Client: What surface of the target does this binder cover?

Consultant: It covers a patch formed by the N-terminal segment, neighboring helices and loops, and a strand edge, with some charged residues at the rim. The target is a DUF6980 domain-containing protein from a Candidatus Paracaedibacteraceae bacterium.

Client: The target sequence is: MSQRILDLHEFFDKYPFKNQRNDFCCQDIYQQLLEQEVALYYNDTLRSFGIKILDGGTSYQQITYCPWCGNKLPKDVRDKFFDIIYDELNLDGPDDPKLPEEFKSREWWVKRGL

The starting design, a 66-residue minibinder, is: QKEILKEAEELALEQYKNMVKQYKFKGLGEGASYFYEDGELKSKKVYKSEEYQMFYNYFLEELLEQ

Co-folded model of the target and the binder:
Amino acid sequence: MSQRILDLHEFFDKYPFKNQRNDFCCQDIYQQLLEQEVALYYNDTLRSFGIKILDGGTSYQQITYCPWCGNKLPKDVRDKFFDIIYDELNLDGPDDPKLPEEFKSREWWVKRGL
Amino acid sequence: QKEILKEAEELALEQYKNMVKQYKFKGLGEGASYFYEDGELKSKKVYKSEEYQMFYNYFLEELLEQ
């Protein structure tokens, strides 16, 4: 088997994501995350999109409208996230070693229907 | 027959891991917890992913057509 790694951009161009995820307003923004030279950033834990600060780290400036489809981006869940980790889980912060795995991705807000 | 199904699964899992790595550089943590650091499967949740299912169906059809 010689075809081990698909070109993901070409793949999703040909096989569009059919089920609408509530964190993506369009197929374009989902695919632009695959473009190495496009400075789009997406913190899926917080459902927060931004323009990456090109300093070698993970800093970004949050955006509220999609540059491709023009629609308002889905509402972030930042406030709810911090309410849960401090008030429900009684953690010291997002870097607490006791942070459940579901809070390291979109899993926690999918499970909670947000 | 069973070999084709298993091969499609293996190819789809490898493709999913590659996708997770690419998206992780863009801030997405989704799917990373489905695998141990050495790349071995940790969680069956990967099989419910739409992306995995798309990869699986693609590879299965490719293998059946040869």
């Amino acid at each position: 088997m010689s075809q081990r790694i698909l070109d993901l951009h070409e793949f999703f161009d040909k096989y569009p994501f059919k089920n609408q995820r509530n964190d993506f307003c369009c197929q374009d923004i989902y695919q632009q995350l695959l473009e190495q030279e496009v400075a789009l950033y997406y913190n899926d834990t917080l459902r927060s999109f931004g323009i990456k600060i090109l300093d070698g780290g993970t800093s970004y400036q949050q955006i509220t409208y999609c540059p491709w489809c023009g629609n308002k981006l889905p509402k972030d869940v930042r406030d709810k996230f911090f309410d849960i980790i401090y008030d429900e889980l009684n953690l010291d912060g997002p870097d607490d070693p006791k942070l459940p795995e579901e809070f390291k991705s979109r899993e926690w807000w999918v499970k909670r229907g947000l | 027959q069973k070999e084709i199904l298993k091969e499609a699964e293996e190819l789809a899992l490898e493709q999913y891991k590659n996708m997770v790595k690419q998206y992780k550089f863009k801030g997405l943590g989704e799917g990373a917890s489905y695998f141990y650091e050495d790349g071995e499967l940790k969680s069956k949740k990967v099989y419910k992913s739409e992306e995995y299912q798309m990869f699986y169906n693609y590879f299965l059809e490719e293998l059946l057509e040869q």

What kind of evidence do we have?

Consultant: All structures and effects on binding here are model predictions, with no experiment behind them. Each mutant is built on the current lead, initially the starting design, and compared with it.

Client: What does Y23I/K26W do, in the binder's first helix?

Consultant: It underperforms badly in silico. In the current lead, Y23 rests against target Y30, L33 and L34, while K26 hydrogen-bonds to the backbone of target E35 and V38. The mutant cannot be placed reliably, so its contacts are unknown and neither mutation can be singled out.

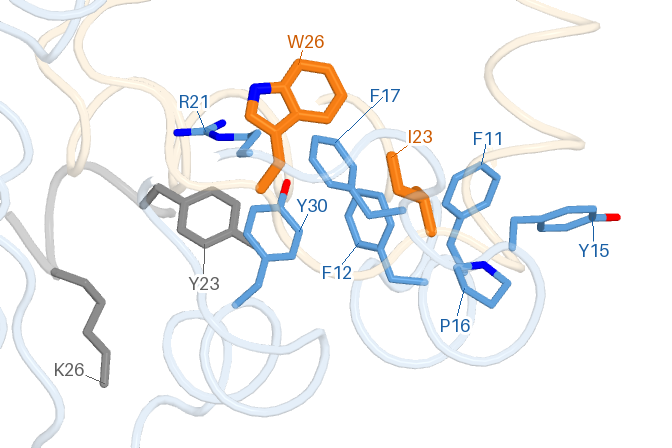
Y23I/K26W is overlaid on the earlier pose near target F12, F17 and Y30, with old side chains gray, new ones orange and target residues blue. Dashes in these pictures mark polar contacts in a single prediction; some don't hold up in repeat predictions, and the text doesn't count them.

Client: And E50D/E51K, in the third helix?

Consultant: The predicted loss is large. Binder E50 hydrogen-bonds to the target's K18–N19 loop, and E51 forms a salt bridge with target R21. A lysine facing that arginine could turn attraction into repulsion, but the mutant's pose is too uncertain to tell.

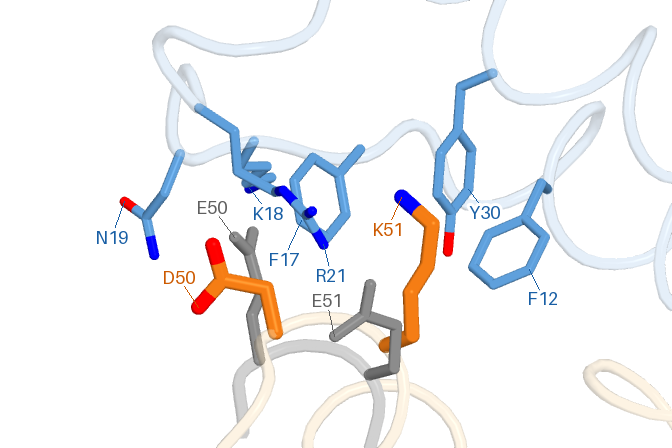
E50D/E51K is superimposed on the earlier pose beside target K18, N19 and R21.

Client: What about two arginines, L28R/S33R?

Consultant: The calculation strongly disfavors them. Both sit in the loop after the binder's first helix, where L28 touches target L33, Y42 and D44, and S33 meets target E101. Nearby acids might seem inviting, yet no dependable complex emerges. The long, charged side chains may simply not fit.

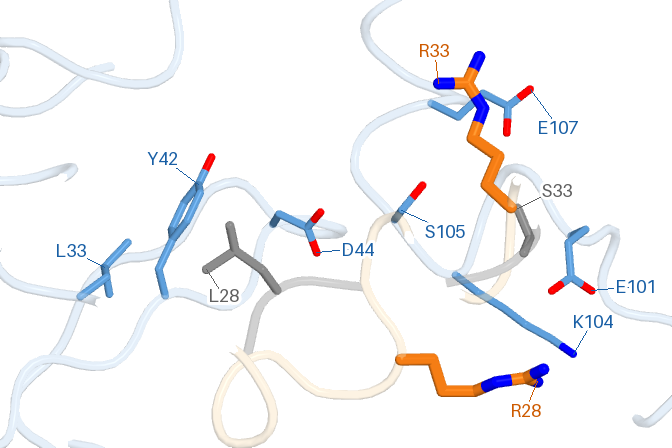
L28R/S33R is overlaid on the earlier pose near target Y42, D44 and E101.

Client: How does K26P fare alone?

Consultant: Its predicted effect is negative. Proline touches target Y42 but loses lysine's hydrogen bonds to target E35 and V38, along with the backbone bond to Y42. Binder Y23 also leaves target Y30. Proline has neither a terminal amine nor a backbone NH, which plausibly explains the missing bonds.

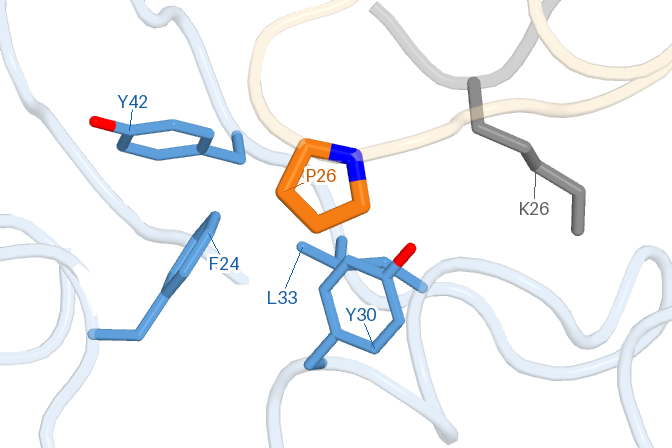
K26P appears near target L33 and Y42, with the old binder laid onto the new pose.

Client: And Y23V/K26W?

Consultant: That gives a large predicted loss, with no trustworthy pose. Valine is much smaller than the tyrosine lying against target Y30, and tryptophan is a bulky, uncharged substitute for lysine. Both mutants containing K26W also change Y23, so the cause stays unresolved.

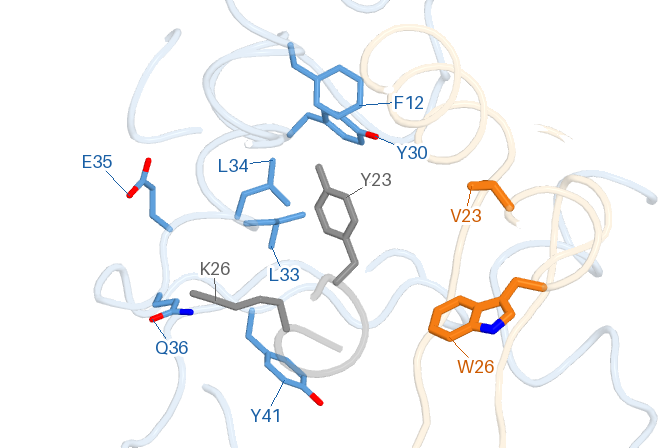
Y23V/K26W is superimposed on the earlier pose beside target Y30, L33 and E35.

Client: What happens with K26H/G27F?

Consultant: It underperforms by a wide margin in silico. Binder G27 only skims the target from Y41 to D44, and the mutant's placement is unreliable. Histidine probably cannot reach as lysine does, and phenylalanine may crowd a loop that relies on glycine's flexibility.

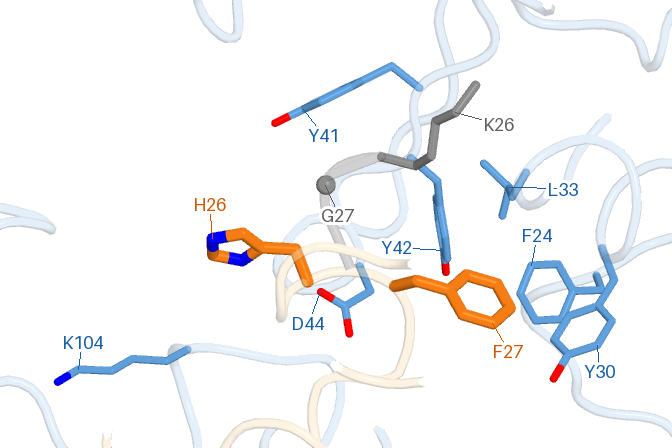
K26H/G27F is overlaid on the earlier pose near target Y41, Y42 and D44.

Client: What does E14D/Y36N change?

Consultant: It brings a predicted gain and becomes the current lead. Neither binder position, 14 in the first helix or 36 in the loop, touches the target consistently before or after. Binder Y23 even loses contact with target L34, so the contacts don't explain this result.

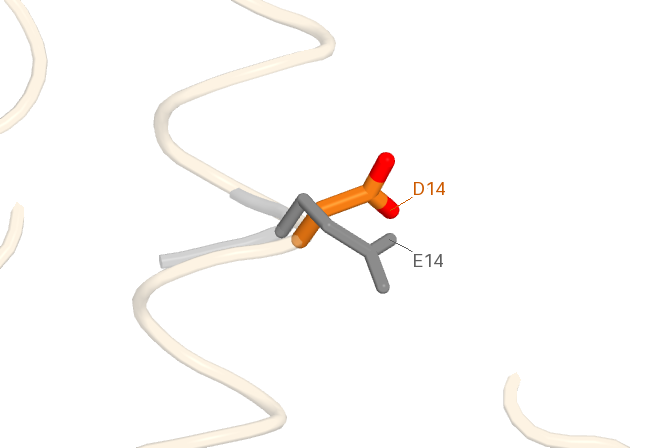
E14D is shown with no target residue close enough to draw.

Client: And K26V/E50G on that background?

Consultant: The pair is disfavored by the calculation. Valine lies against target Y41, Y42, N43 and Y60 and keeps the backbone bond to Y42, but the bonds to E35 and V38 disappear. Glycine gives up E50's hydrogen bonds to target K18 and N19, and binder L28 loses its backbone bond to Y42. The new packing apparently doesn't compensate.

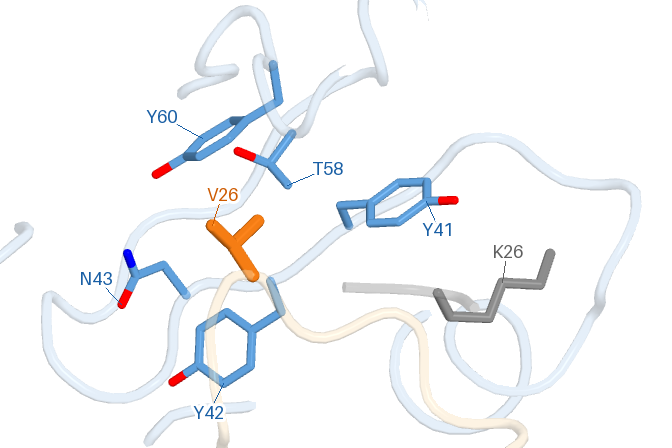
K26V appears beside target Y41, Y42, N43 and Y60, with the old binder laid onto the new pose.

Client: What about L28M in the loop?

Consultant: It outperforms the current lead in silico and replaces it. Methionine keeps the backbone bond to target Y42 and the contacts with Y42 and D44, while letting go of target L33. Binder K26 now touches target Q36. An unbranched, flexible hydrophobic chain may settle more comfortably against this strand edge.

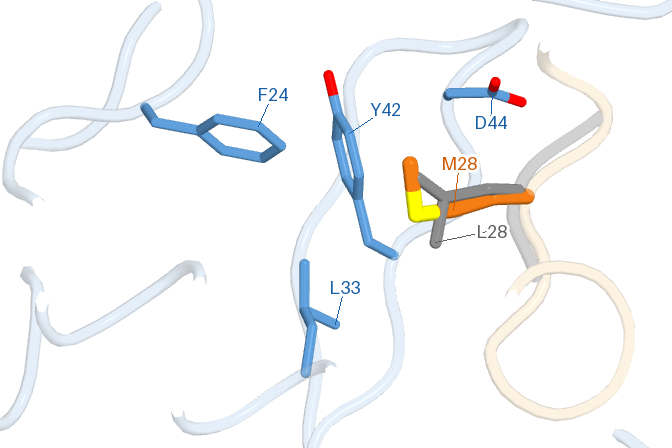
L28M is shown among target F24, L33, Y42 and D44.

Client: How does Y23F/F59L compare?

Consultant: It comes out as a predicted loss. In the current lead, binder Y23 hydrogen-bonds to target Y30. Phenylalanine keeps the ring contact and adds target L34, but has no hydroxyl for that bond. In the third helix, leucine loses F59's contact with target L6. Either could be responsible.

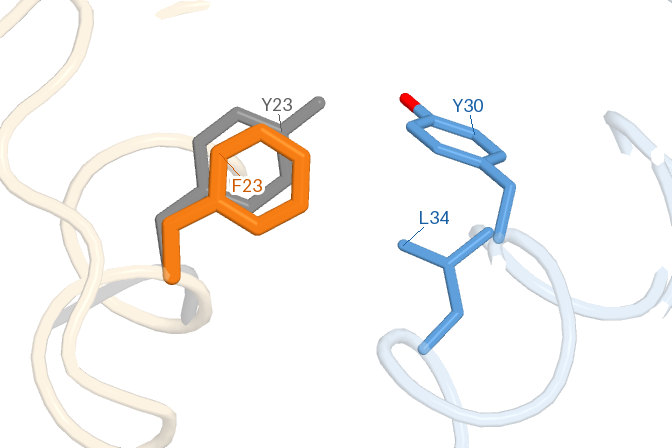
Y23F is shown beside target Y30 and L34.

Client: And Q22W/E50Q?

Consultant: The predicted effect is positive, and both mutations carry forward into the current lead. In the first helix, Q22 touches only target L8. Tryptophan keeps that, spreads across target L34, E35 and Q36, and hydrogen-bonds to the backbone of L33. Q50, meanwhile, only grazes the target loop that E50 bonded to. The indole, with its broad face and NH donor, is the likelier source of the gain, though no mutant isolates it.

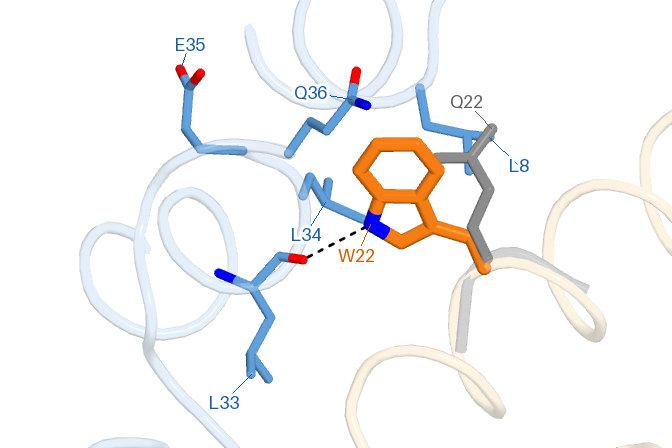
Q22W is shown among target L8, L33, L34, E35 and Q36.

Client: What does K26L/F59Y do?

Consultant: The calculation disfavors it heavily. Leucine retains the contact with target L33 and the backbone bond to Y42, but cannot bond to E35 and V38. Binder M28 also loses its bond to Y42. Tyrosine still touches target L6 and adds a hydrogen bond to the backbone of R4. Given the other substitutions at 26, I suspect the missing lysine amine.

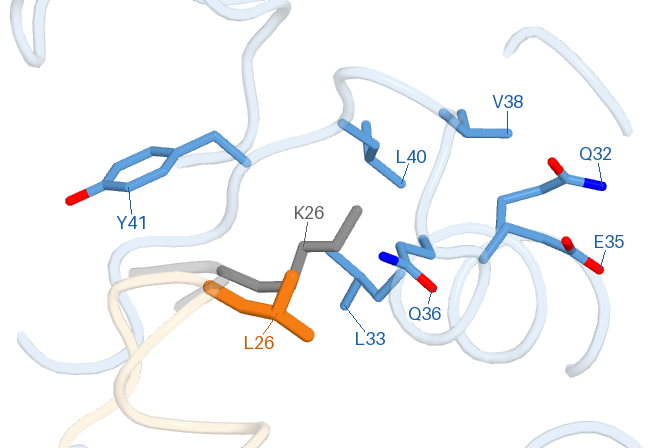
K26L is shown near target L33, E35 and V38.

Client: What about Q15Y/Y58H?

Consultant: It falls far behind in silico. Binder Q15, in the first helix, touches target I5 and L6 and hydrogen-bonds to the L6 backbone; tyrosine keeps only the L6 packing. In the third helix, histidine preserves Y58's contacts with target L6, F11 and Y15 and adds a backbone bond to Y15. Binder M19 and W22 both lose target L8, suggesting a looser fit along the first helix.

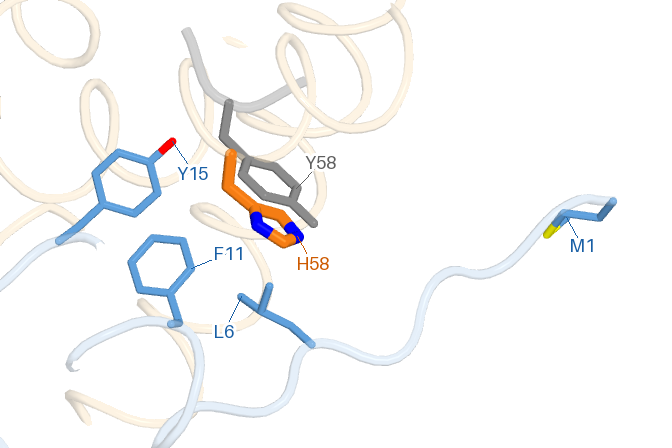
Y58H is shown beside target L6, F11 and Y15.

Client: And E30Q/E51D?

Consultant: Here the predicted effect is strongly negative. Binder E30, in the loop, and E51 both form salt bridges with target R21. Glutamine reduces the first to a hydrogen bond, though it removes a like-charge pairing with target D44. Aspartate keeps the second but no longer reaches target F12 and F17. Charge at 30, length at 51, or both may matter.

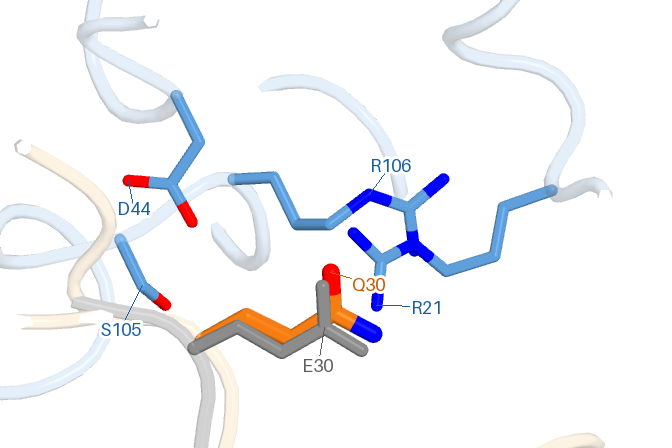
E30Q is shown near target R21, D44 and R106.

Client: How about D14A/Q15R?

Consultant: A large loss is predicted. Binder D14 only brushes target I5, and alanine makes no lasting contact. Arginine still touches target L6 but loses I5 and the hydrogen bond to the L6 backbone, as tyrosine did. Binder W22 also leaves target L8, and E51 leaves F12 and F17. Arginine may be too long for this spot.

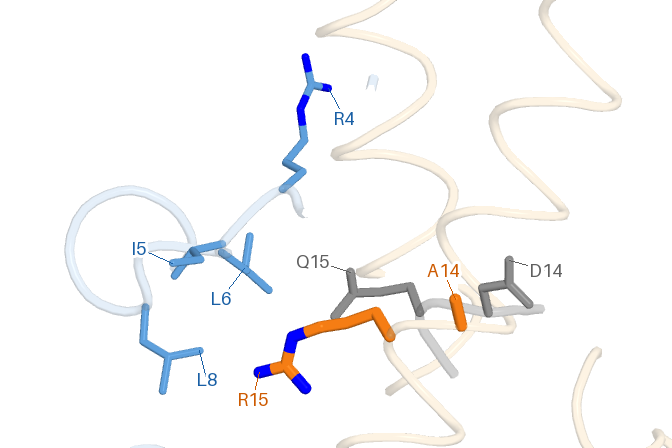
D14A/Q15R is shown near target R4, I5, L6 and L8.

Client: What is the outcome for Y23M/F25Y?

Consultant: It underperforms sharply in silico. Methionine touches target Y30, L33 and L34 but forfeits the hydrogen bond to Y30. Binder position 25, also in the first helix, only grazes target Q36, Y41 and K52 with either ring. As with Y23F, wider hydrophobic contact may not replace the hydroxyl, although both come with a second mutation.

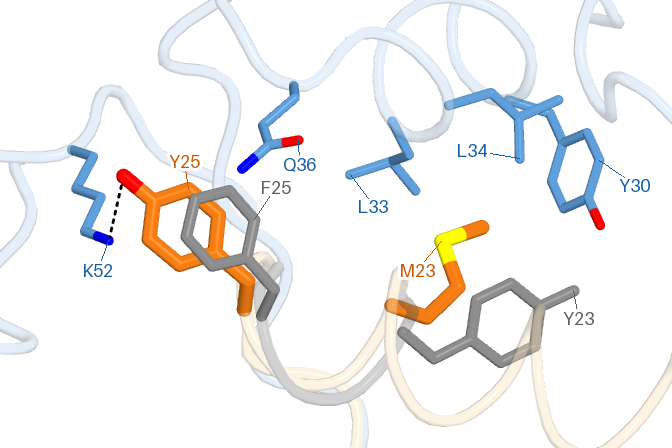
Y23M/F25Y is shown among target Y30, L33, L34, Q36 and K52.

Client: And Q15E by itself?

Consultant: It is disfavored by the calculation. Glutamate keeps the contacts with target I5 and L6, including a hydrogen bond to the L6 backbone, and adds L8. The contacts don't account for the loss. One possibility is the cost of partly burying a charge among hydrophobic residues.

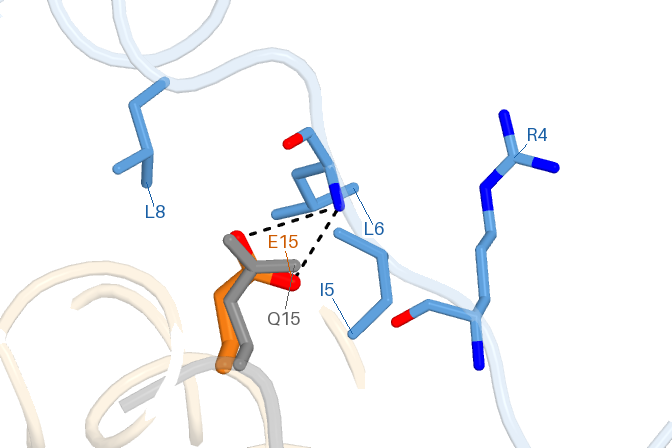
Q15E is shown beside target I5, L6 and L8.

Client: What does F25M/E30D do?

Consultant: The predicted effect is roughly neutral, so the current lead stays. Methionine remains at the fringe, near target Y41 and K52. Aspartate reproduces E30's salt bridge with target R21, backbone bond to D44 and contact with R106. That suggests position 30 tolerates a shorter side chain if it stays acidic.

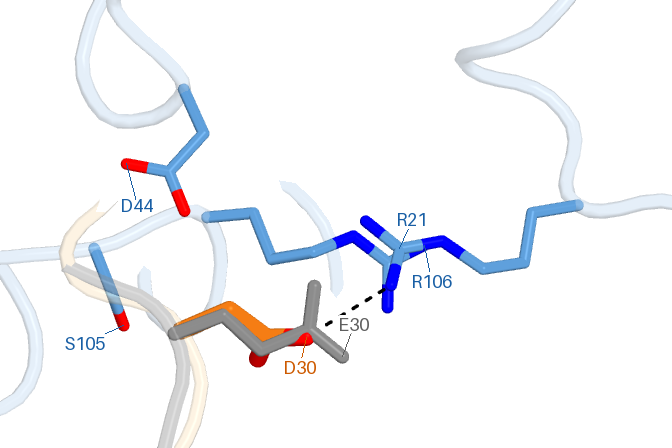
E30D is shown near target R21, D44 and R106.

Client: And F55Y, in the third helix?

Consultant: That hydroxyl brings a large predicted loss. Either ring sits against target L8, F11 and F12, but with tyrosine, binder Q15 and N18 lose target I5, and E51 loses F12. A polar group in this hydrophobic patch probably lacks a partner and displaces its neighbors.

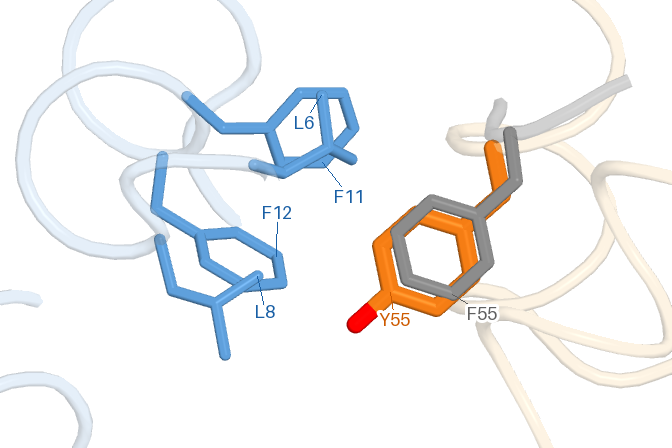
F55Y is shown among target L6, L8, F11 and F12.

Client: Which design comes out best overall?

Consultant: The one carrying E14D/Q22W/L28M/Y36N/E50Q. It far outperforms the start in silico, and its interface is predicted with confidence. Its sequence is: QKEILKEAEELALDQYKNMVKWYKFKGMGEGASYFNEDGELKSKKVYKSQEYQMFYNYFLEELLEQ

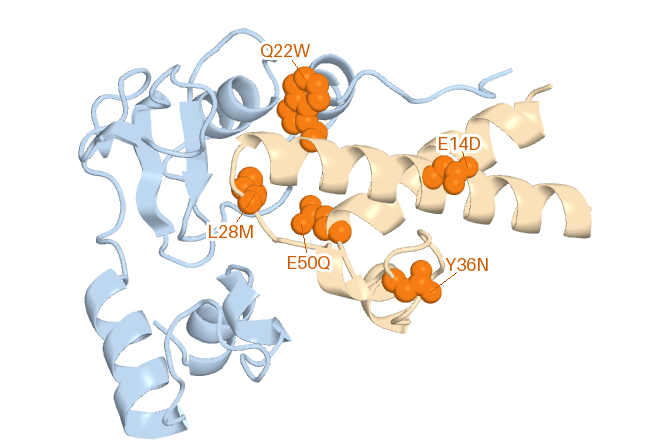
The final complex has the target in pale blue, the binder in pale orange, and side chains that differ from the start as orange spheres.

Client: So what does this target want from a binder?

Consultant: The predictions favor hydrophobic cover for target L6, L8, F11, F12 and Y15, supplied by binder M19, M54, F55, Y58 and F59. Tryptophan at binder 22 extends that cover toward target L34, and flexible methionine at 28 suits the strand edge at target Y42.

Around this core, they favor specific polar groups on the binder: neutral glutamine at 15 for the target's L6 backbone, tyrosine at 23 for target Y30, and lysine at 26 for the backbone of target E35 and V38. Target R21 appears to want an acid of either length at binder 30 and glutamate at 51. Binder 50 can do without its hydrogen bonds, at least alongside W22.

The clearest things to avoid, each resting on a single mutation, are a hydroxyl at 55, a negative charge at 15 and proline at 26. Paired mutations also caution against other replacements for K26 or Y23, bulky residues at 15, arginines at 28 and 33, and removing the negative charges that face target R21.